# A Nanobody on a Lysine-Rich Helical Face

## The target and its binding site

The target is a DUF86 domain-containing protein from the Parcubacteria group, a mostly helical domain.

Target sequence: MSFEKLFVLKKLNQLQDYIDELKDLLDKNSNKAILSNSGKMHIAERLLQLISDIMVDINQHFIKELNLKMVEDFQSTFYTLGDNNILQKKFAIKIAPVVGIRNRLVHRYEELDKKIFVEKLRDNYKDFYKYIKLINKYIKK

The site is built chiefly from two helical stretches. One supplies K5, L6, L9, L12, N13 and Q16; the other supplies I132, K133, N136, K137, I139 and K140. M1 and K141 sit in loops at the margin. The surface is therefore a greasy strip of leucine and isoleucine, fringed by many positive charges and a few polar amides.

The binder is a nanobody, a single antibody domain that reaches its target mainly through three loops, CDR1, CDR2 and CDR3. Its residues are numbered sequentially along the chain shown, not by an antibody scheme.

Starting binder: QVQLVESGGGLVQPGRSLRLSCAASGYIDEDFYTAWYRQAPGKQRELVASINYEGDGDYADSVKGRFTISRDNGKNTVYLQMNSLKPEDTAVYYCNVVGTSYWGQGTQVTVSS

Predicted complex (target, then binder):
Amino acid sequence: MSFEKLFVLKKLNQLQDYIDELKDLLDKNSNKAILSNSGKMHIAERLLQLISDIMVDINQHFIKELNLKMVEDFQSTFYTLGDNNILQKKFAIKIAPVVGIRNRLVHRYEELDKKIFVEKLRDNYKDFYKYIKLINKYIKK
Amino acid sequence: QVQLVESGGGLVQPGRSLRLSCAASGYIDEDFYTAWYRQAPGKQRELVASINYEGDGDYADSVKGRFTISRDNGKNTVYLQMNSLKPEDTAVYYCNVVGTSYWGQGTQVTVSS
Repeated sequence: MSFEKLFVLKKLNQLQDYIDELKDLLDKNSNKAILSNSGKMHIAERLLQLISDIMVDINQHFIKELNLKMVEDFQSTFYTLGDNNILQKKFAIKIAPVVGIRNRLVHRYEELDKKIFVEKLRDNYKDFYKYIKLINKYIKK
Repeated sequence: QVQLVESGGGLVQPGRSLRLSCAASGYIDEDFYTAWYRQAPGKQRELVASINYEGDGDYADSVKGRFTISRDNGKNTVYLQMNSLKPEDTAVYYCNVVGTSYWGQGTQVTVSS
């Protein structure tokens, strides 16, 4: 393998820190509390963006360094990792929609359904920890 | 729940060696790397070296050839052998299970004439 292992490990630590911050926010606050407090809502939004962007950075690193099929959109980077057994295929399909949410936060914020955003974040954030585990498993071999 | 305890730091002259230890109390998933970071005052933490369960190590360019990471799985301990120490190696050194919240409290290394 010809990828920069230390680059990936640094990104995994950054990702872990943001996921922990998100988990802490969700553990300490109900969905209603987050939705009714603009500060807490902005923190949740920013953390999702940071988490998504770090995962895409890692995906793009593998695609570049392993000479995998280039893709034009961030969501497809997850599919490429699934096709190359860096991620489990079913998991790659499950997590890839996080990019759609990230794109709304950055480009179409007016279209964001904040209630659905917070609900999905609480229901699915553990997938971000699973991403870390799967990447660790891949790079150790 | 895992606790990590670093030891072996100290004050040494340039060109000398130190060996750091990171003892873990508890189970660490074998899929995860253990790494040494360092942080000088006012600087961001810097990844120095990492090791997988099988003992394969990787190093930052700034320490390659001078530092060696190793592990004893029987003692649940990871080591950092630091040779040819320079003043710029002065920092608090931390061990971490990469991708987890398991960090040690750190051990101070000071390289000064």

In the starting model, acidic residues face the lysines: D29 and D31 in CDR1, E54 and D58 in CDR2. F32 and Y33 in CDR1 and V98 in CDR3 cover less polar ground, while Y37 and N96 hydrogen-bond to the target's N13. All structures here are modelled, and whether an edit strengthens, weakens or preserves binding was judged by computation, not by experiment.

## CDR2 and the lysine fringe

The first variant carries D56S. D56 lies in CDR2 and has no steady contact with the target, despite its negative charge. The predicted effect of D56S on binding is null, and the working design stays as it was. S56 finds no steady contact either, so a residue that takes no part in the interface has probably been exchanged for another.

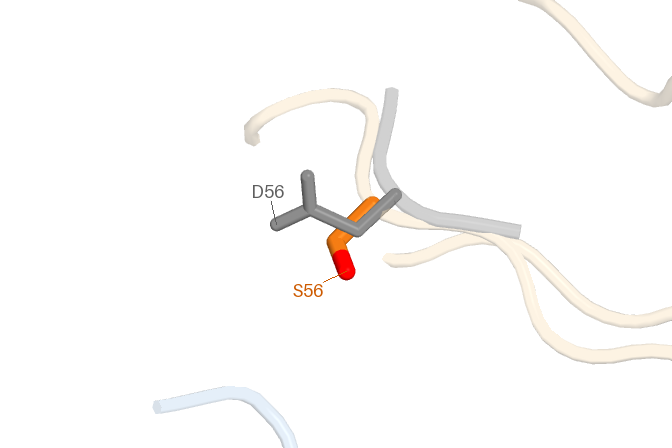
Close-up of D56S, with the old side chain gray, the new one orange and the target blue; no target residue is close enough to be drawn. Only one of the repeated predictions is pictured each time, with dashes for its possible hydrogen bonds; the description keeps to bonds found in a majority of the models.

The next variant carries D58T, also in CDR2. D58 forms a salt bridge with the target's K5 and rests against K5 and L6. Given D58T, the binder will likely bind the target worse, and the edit is not kept. The model does not place T58 with any confidence. Threonine is uncharged, so the likely cost is the salt bridge to K5.

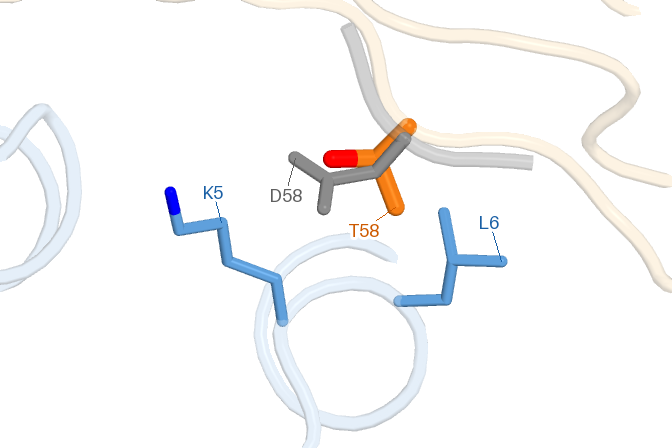
Close-up of D58T, with the target's K5 and L6.

## CDR1 over the second helix

Y33L is made in CDR1. The side chain of Y33 hydrogen-bonds to K5 and to the backbone of I139, and its ring lies against K5, L9, I139 and K140. Grafting Y33L onto the working design is predicted to improve its grip on the target by a large margin, so L33 is carried forward. L33 gives up both side-chain hydrogen bonds but still covers L9, I139 and K140, and its backbone now bonds to N136. Elsewhere, D31 gains a backbone-to-backbone bond with K137 and V98 reaches L12, while D58 loses its contact with L6. A compact, greasy side chain seems to suit this mostly hydrophobic spot better than a phenol.

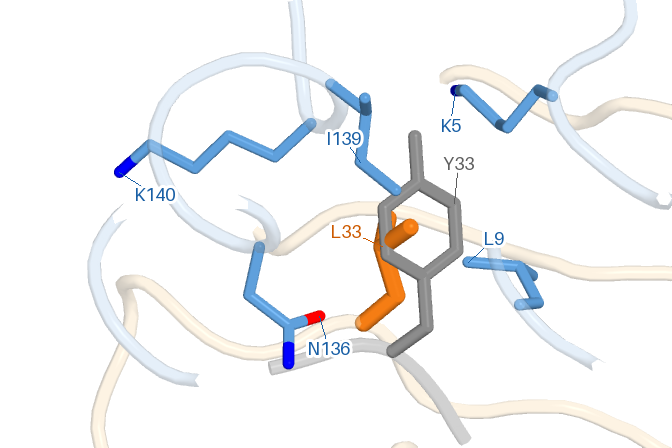
Close-up of Y33L, with the target's K5, L9, N136, I139 and K140.

D31E follows, two positions earlier in CDR1. D31 forms salt bridges with K133 and K140, lies against K137 and shares a backbone-to-backbone hydrogen bond with it. In the D31E variant, the modelled bond with the target is far weaker than in the working design, which keeps D31. E31 holds a salt bridge only with K137, and L33 loses its backbone bond to N136. The charge is unchanged, so the extra length of glutamate is the likely culprit.

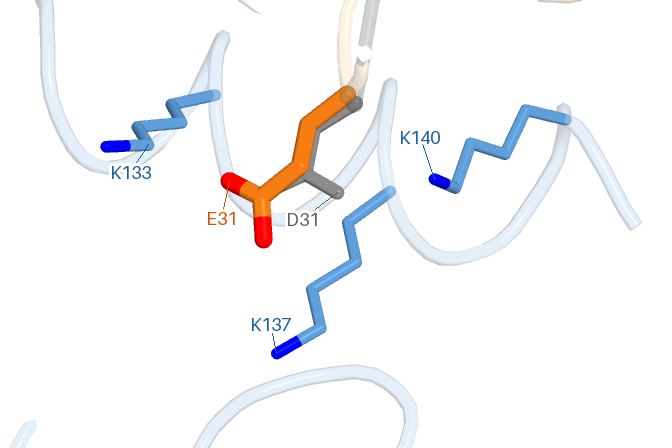
Close-up of D31E, with the target's K133, K137 and K140.

F32Q changes the residue between those two. F32 lays its aromatic ring against K133 and N136. Seemingly, the F32Q variant's predicted affinity for the target is far lower than that of the working design, and F32 stays. Q32 has no dependable position in the model. Glutamine is polar and has no ring, so it probably cannot replace the broad contact that phenylalanine makes.

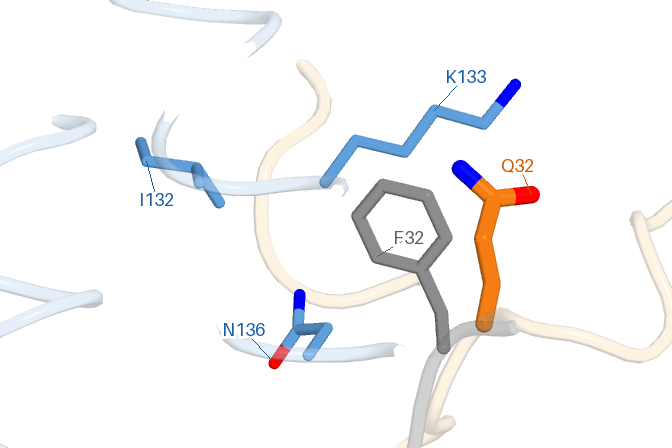
Close-up of F32Q, with the target's I132, K133 and N136.

## CDR3 at position 101, CDR1 at position 32

S101G is made in CDR3. S101 has only light contact with the target's Q16 and D20. Summed up in a word, the predicted effect of S101G is: better. G101 joins L33 in the working design. The new residue touches only Q16, and lightly, while L33 comes to rest against N136. These small shifts do not clearly explain the gain.

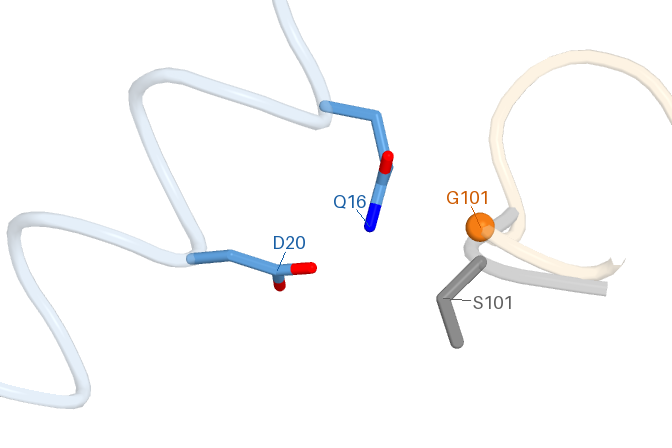
Close-up of S101G, with the target's Q16 and D20.

F32E returns to CDR1, where F32 still covers K133 and N136. Its predicted effect on binding is strongly unfavorable, and the edit is dropped. An acid near K133 might look attractive on charge alone, yet E32 is not placed with confidence. The negative charge apparently does not make up for the missing ring.

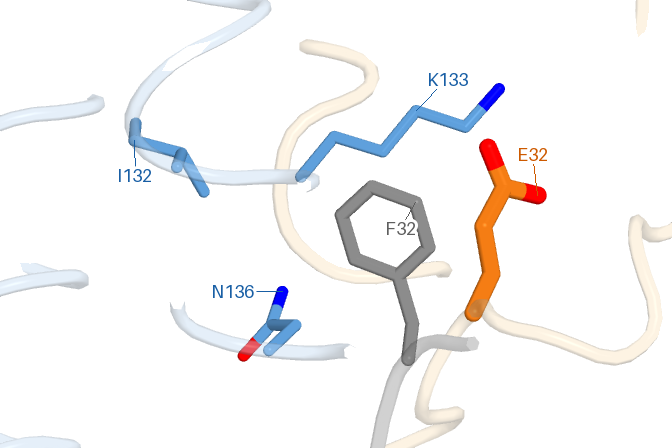
Close-up of F32E, with the target's I132, K133 and N136.

F32A trims the same side chain to a single methyl group. Given F32A, the binder will likely bind the target far worse, and F32 is retained. A32 just grazes N136. D31 gains contact with K140 but loses its backbone bond to K137, and the backbone bonds from E30 to K140 and from L33 to N136 vanish too. Alanine is nonpolar, so greasiness alone does not seem to be enough here; size appears to matter as well.

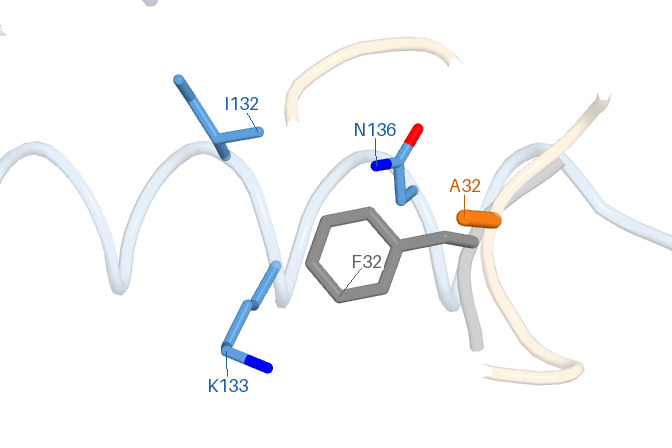
Close-up of F32A, with the target's I132, K133 and N136.

## CDR2 at position 59, CDR1 at position 32

Y59P is made toward the end of CDR2, where Y59 makes only slight contact with L6. Grafting Y59P onto the working design is predicted to improve its grip on the target, and P59 is carried forward. P59 shares a backbone-to-backbone hydrogen bond with M1. L47 and D58 also come to rest against M1, and S50 hydrogen-bonds to K5, whereas L33 loses its contact with N136 and D58 its packing against K5. The likely benefit is a closer fit around M1, since the new bond comes from the backbone and not from the proline ring.

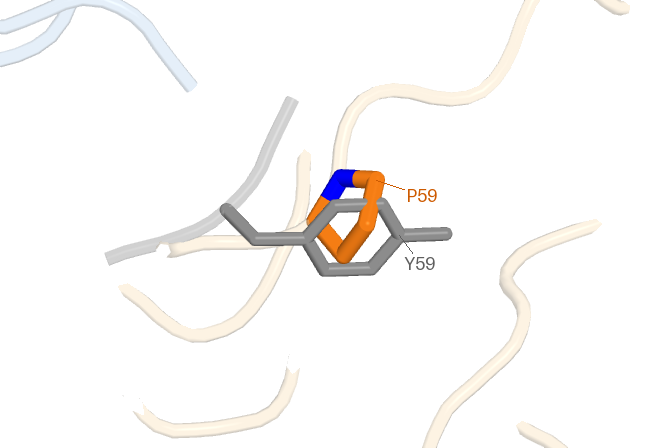
Close-up of Y59P; no target residue is close enough to be drawn.

F32Y keeps the ring at position 32 and adds a hydroxyl group. F32 still rests on K133 and N136. In the F32Y variant, the modelled bond with the target is about as strong as in the working design, which is left unchanged. Y32 covers the same two residues, although T100 loses a backbone hydrogen bond to Q16. The shared aromatic ring probably accounts for the similar result.

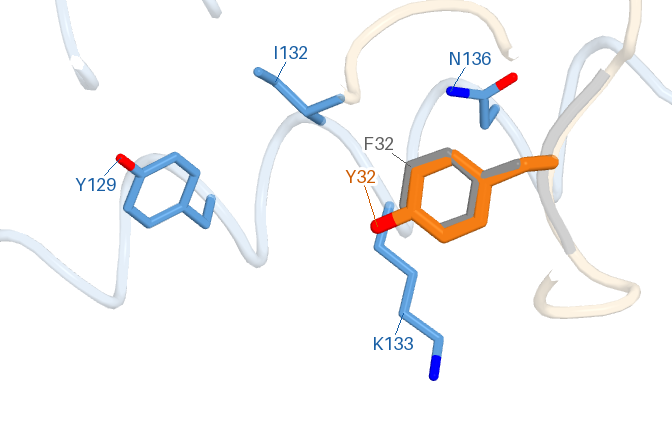
Close-up of F32Y, with the target's Y129, I132, K133 and N136.

## CDR3 at position 101

G101H puts a large side chain where the working design has none. The backbones of G101 and its neighbor T100 both hydrogen-bond to Q16. Seemingly, the G101H variant's predicted affinity for the target is lower than that of the working design, and G101 stays. H101 lightly touches Q16 and D20, and both backbone bonds to Q16 are lost. The bulk of histidine may be poorly accommodated here.

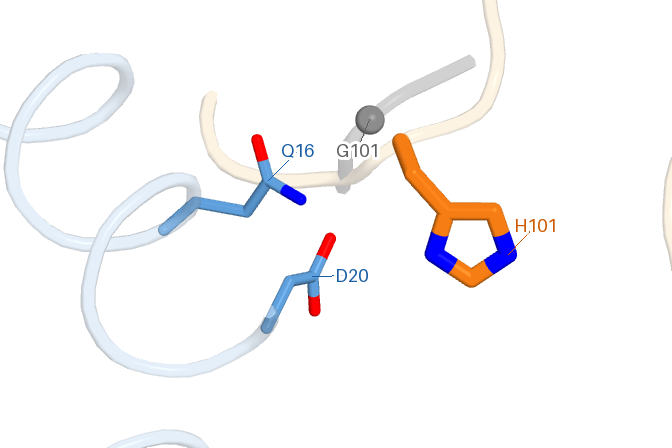
Close-up of G101H, with the target's Q16 and D20.

## CDR1 at position 33

L33N swaps a greasy side chain for a polar one of similar size. L33 lies against I139 and K140, and its backbone bonds to N136. In a word, the predicted effect of L33N is: worse, and by a wide margin. The edit is not kept. N33 keeps the backbone bond and adds side-chain hydrogen bonds to N136, both to its side chain and to its backbone, but it loses contact with I139, and S50 loses its bond to K5. The added bonds seemingly do not repay the cost of placing a polar group on this greasy patch.

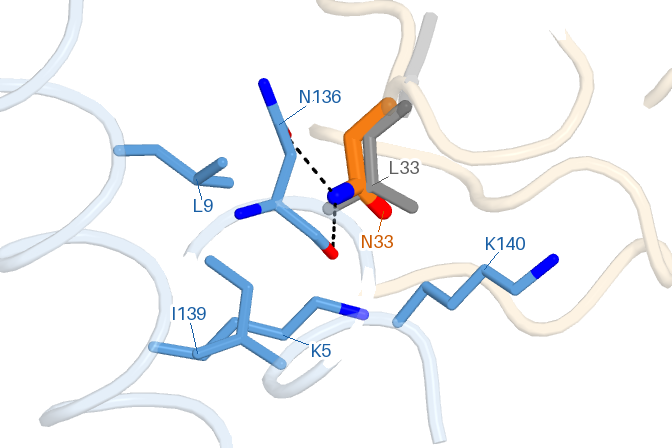
Close-up of L33N, with the target's K5, L9, N136, I139 and K140.

L33W goes the other way, toward a larger aromatic side chain. The predicted effect of L33W on binding is unfavorable, and L33 remains. W33 touches K5, L9, N136 and I139, keeps the backbone bond to N136 and adds side-chain bonds to the backbones of N136 and I139. D58 also gains a salt bridge with K141. Against this, E30 loses its bond to K140, S50 its bond to K5, and L47 its contact with M1. Tryptophan is probably too bulky to fit without disturbing its neighbors.

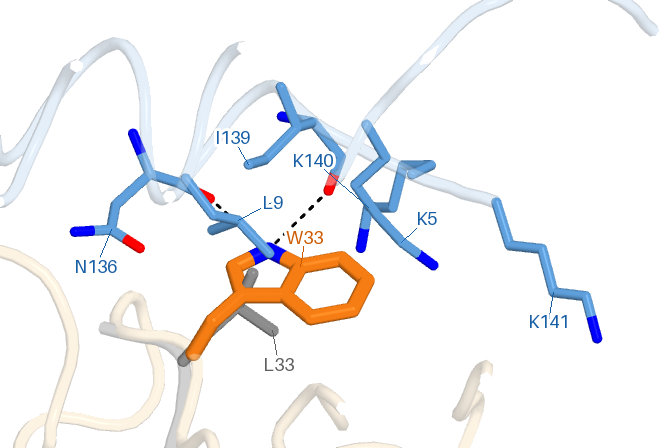
Close-up of L33W, with the target's K5, L9, N136, I139, K140 and K141.

## CDR3 at positions 99 and 101

G99N adds a side chain at a glycine whose backbone hydrogen-bonds to N13. Given G99N, the binder will likely bind the target far worse, and G99 is kept. The model gives N99 no reliable position. There may simply be little room for a side chain here.

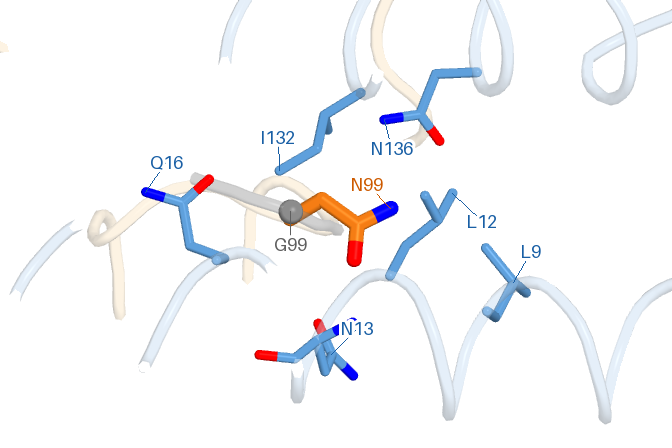
Close-up of G99N, with the target's L9, L12, N13, Q16, I132 and N136.

G101S restores the starting residue at position 101, now in the presence of L33 and P59. G101 and T100 again offer backbone bonds to Q16. Grafting G101S onto the working design is predicted to leave its grip on the target about the same, so G101 stays. S101 lightly touches Q16 and D20, and both backbone bonds disappear, as they do with histidine. Those bonds therefore seem to count for little, and a small side chain appears tolerable.

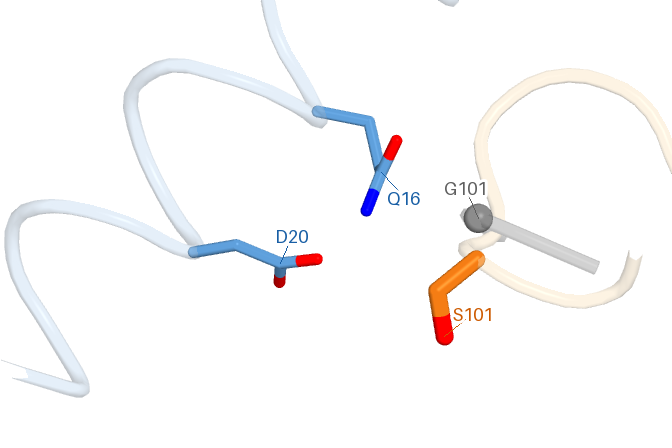
Close-up of G101S, with the target's Q16 and D20.

## The complete complex

The best design overall combines Y33L, S101G and Y59P, and it is predicted to bind far better than the starting binder.

Final binder: QVQLVESGGGLVQPGRSLRLSCAASGYIDEDFLTAWYRQAPGKQRELVASINYEGDGDPADSVKGRFTISRDNGKNTVYLQMNSLKPEDTAVYYCNVVGTGYWGQGTQVTVSS

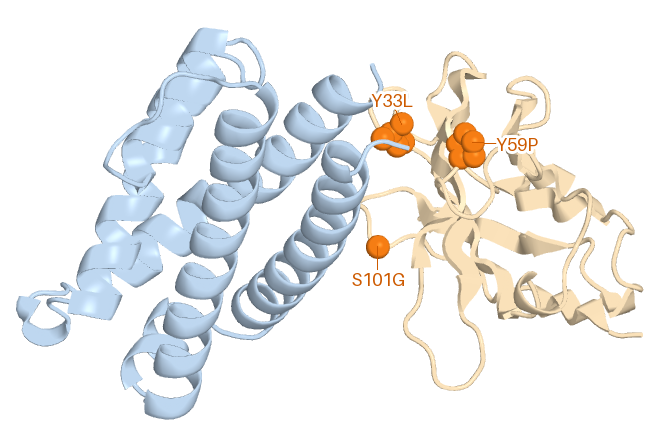
The whole final complex, with the target pale blue, the binder pale orange and the side chains that differ from the start shown as orange spheres.

## What this target wants from a binder

The predictions favor negative charge aimed at the lysines, placed precisely. At position 31 aspartate is preferred to the longer glutamate, and at 58 aspartate is preferred to uncharged threonine. D29 and E54 form similar salt bridges with K133 and K140, but neither was varied, so their importance is only inferred.

At position 32 the predictions favor an aromatic ring: phenylalanine and tyrosine fare alike, while glutamine, glutamate and alanine fare far worse. At position 33 they favor leucine, a mid-sized greasy side chain, over tyrosine, tryptophan and asparagine, even when those offer more hydrogen bonds.

In CDR3, glycine is favored over asparagine at 99. Position 101 should stay small: histidine is disfavored, while the preference for glycine over serine is uncertain, since it appears in one background and not in another. Proline at 59 is favored over tyrosine, with closer contact around M1 as the probable reason.

What to avoid, then, is bulk at 33 and 101, polar groups on the greasy patch near I139, and loss of the ring at 32. Counting hydrogen bonds is a poor guide to this surface; fit and matching polarity appear to matter more.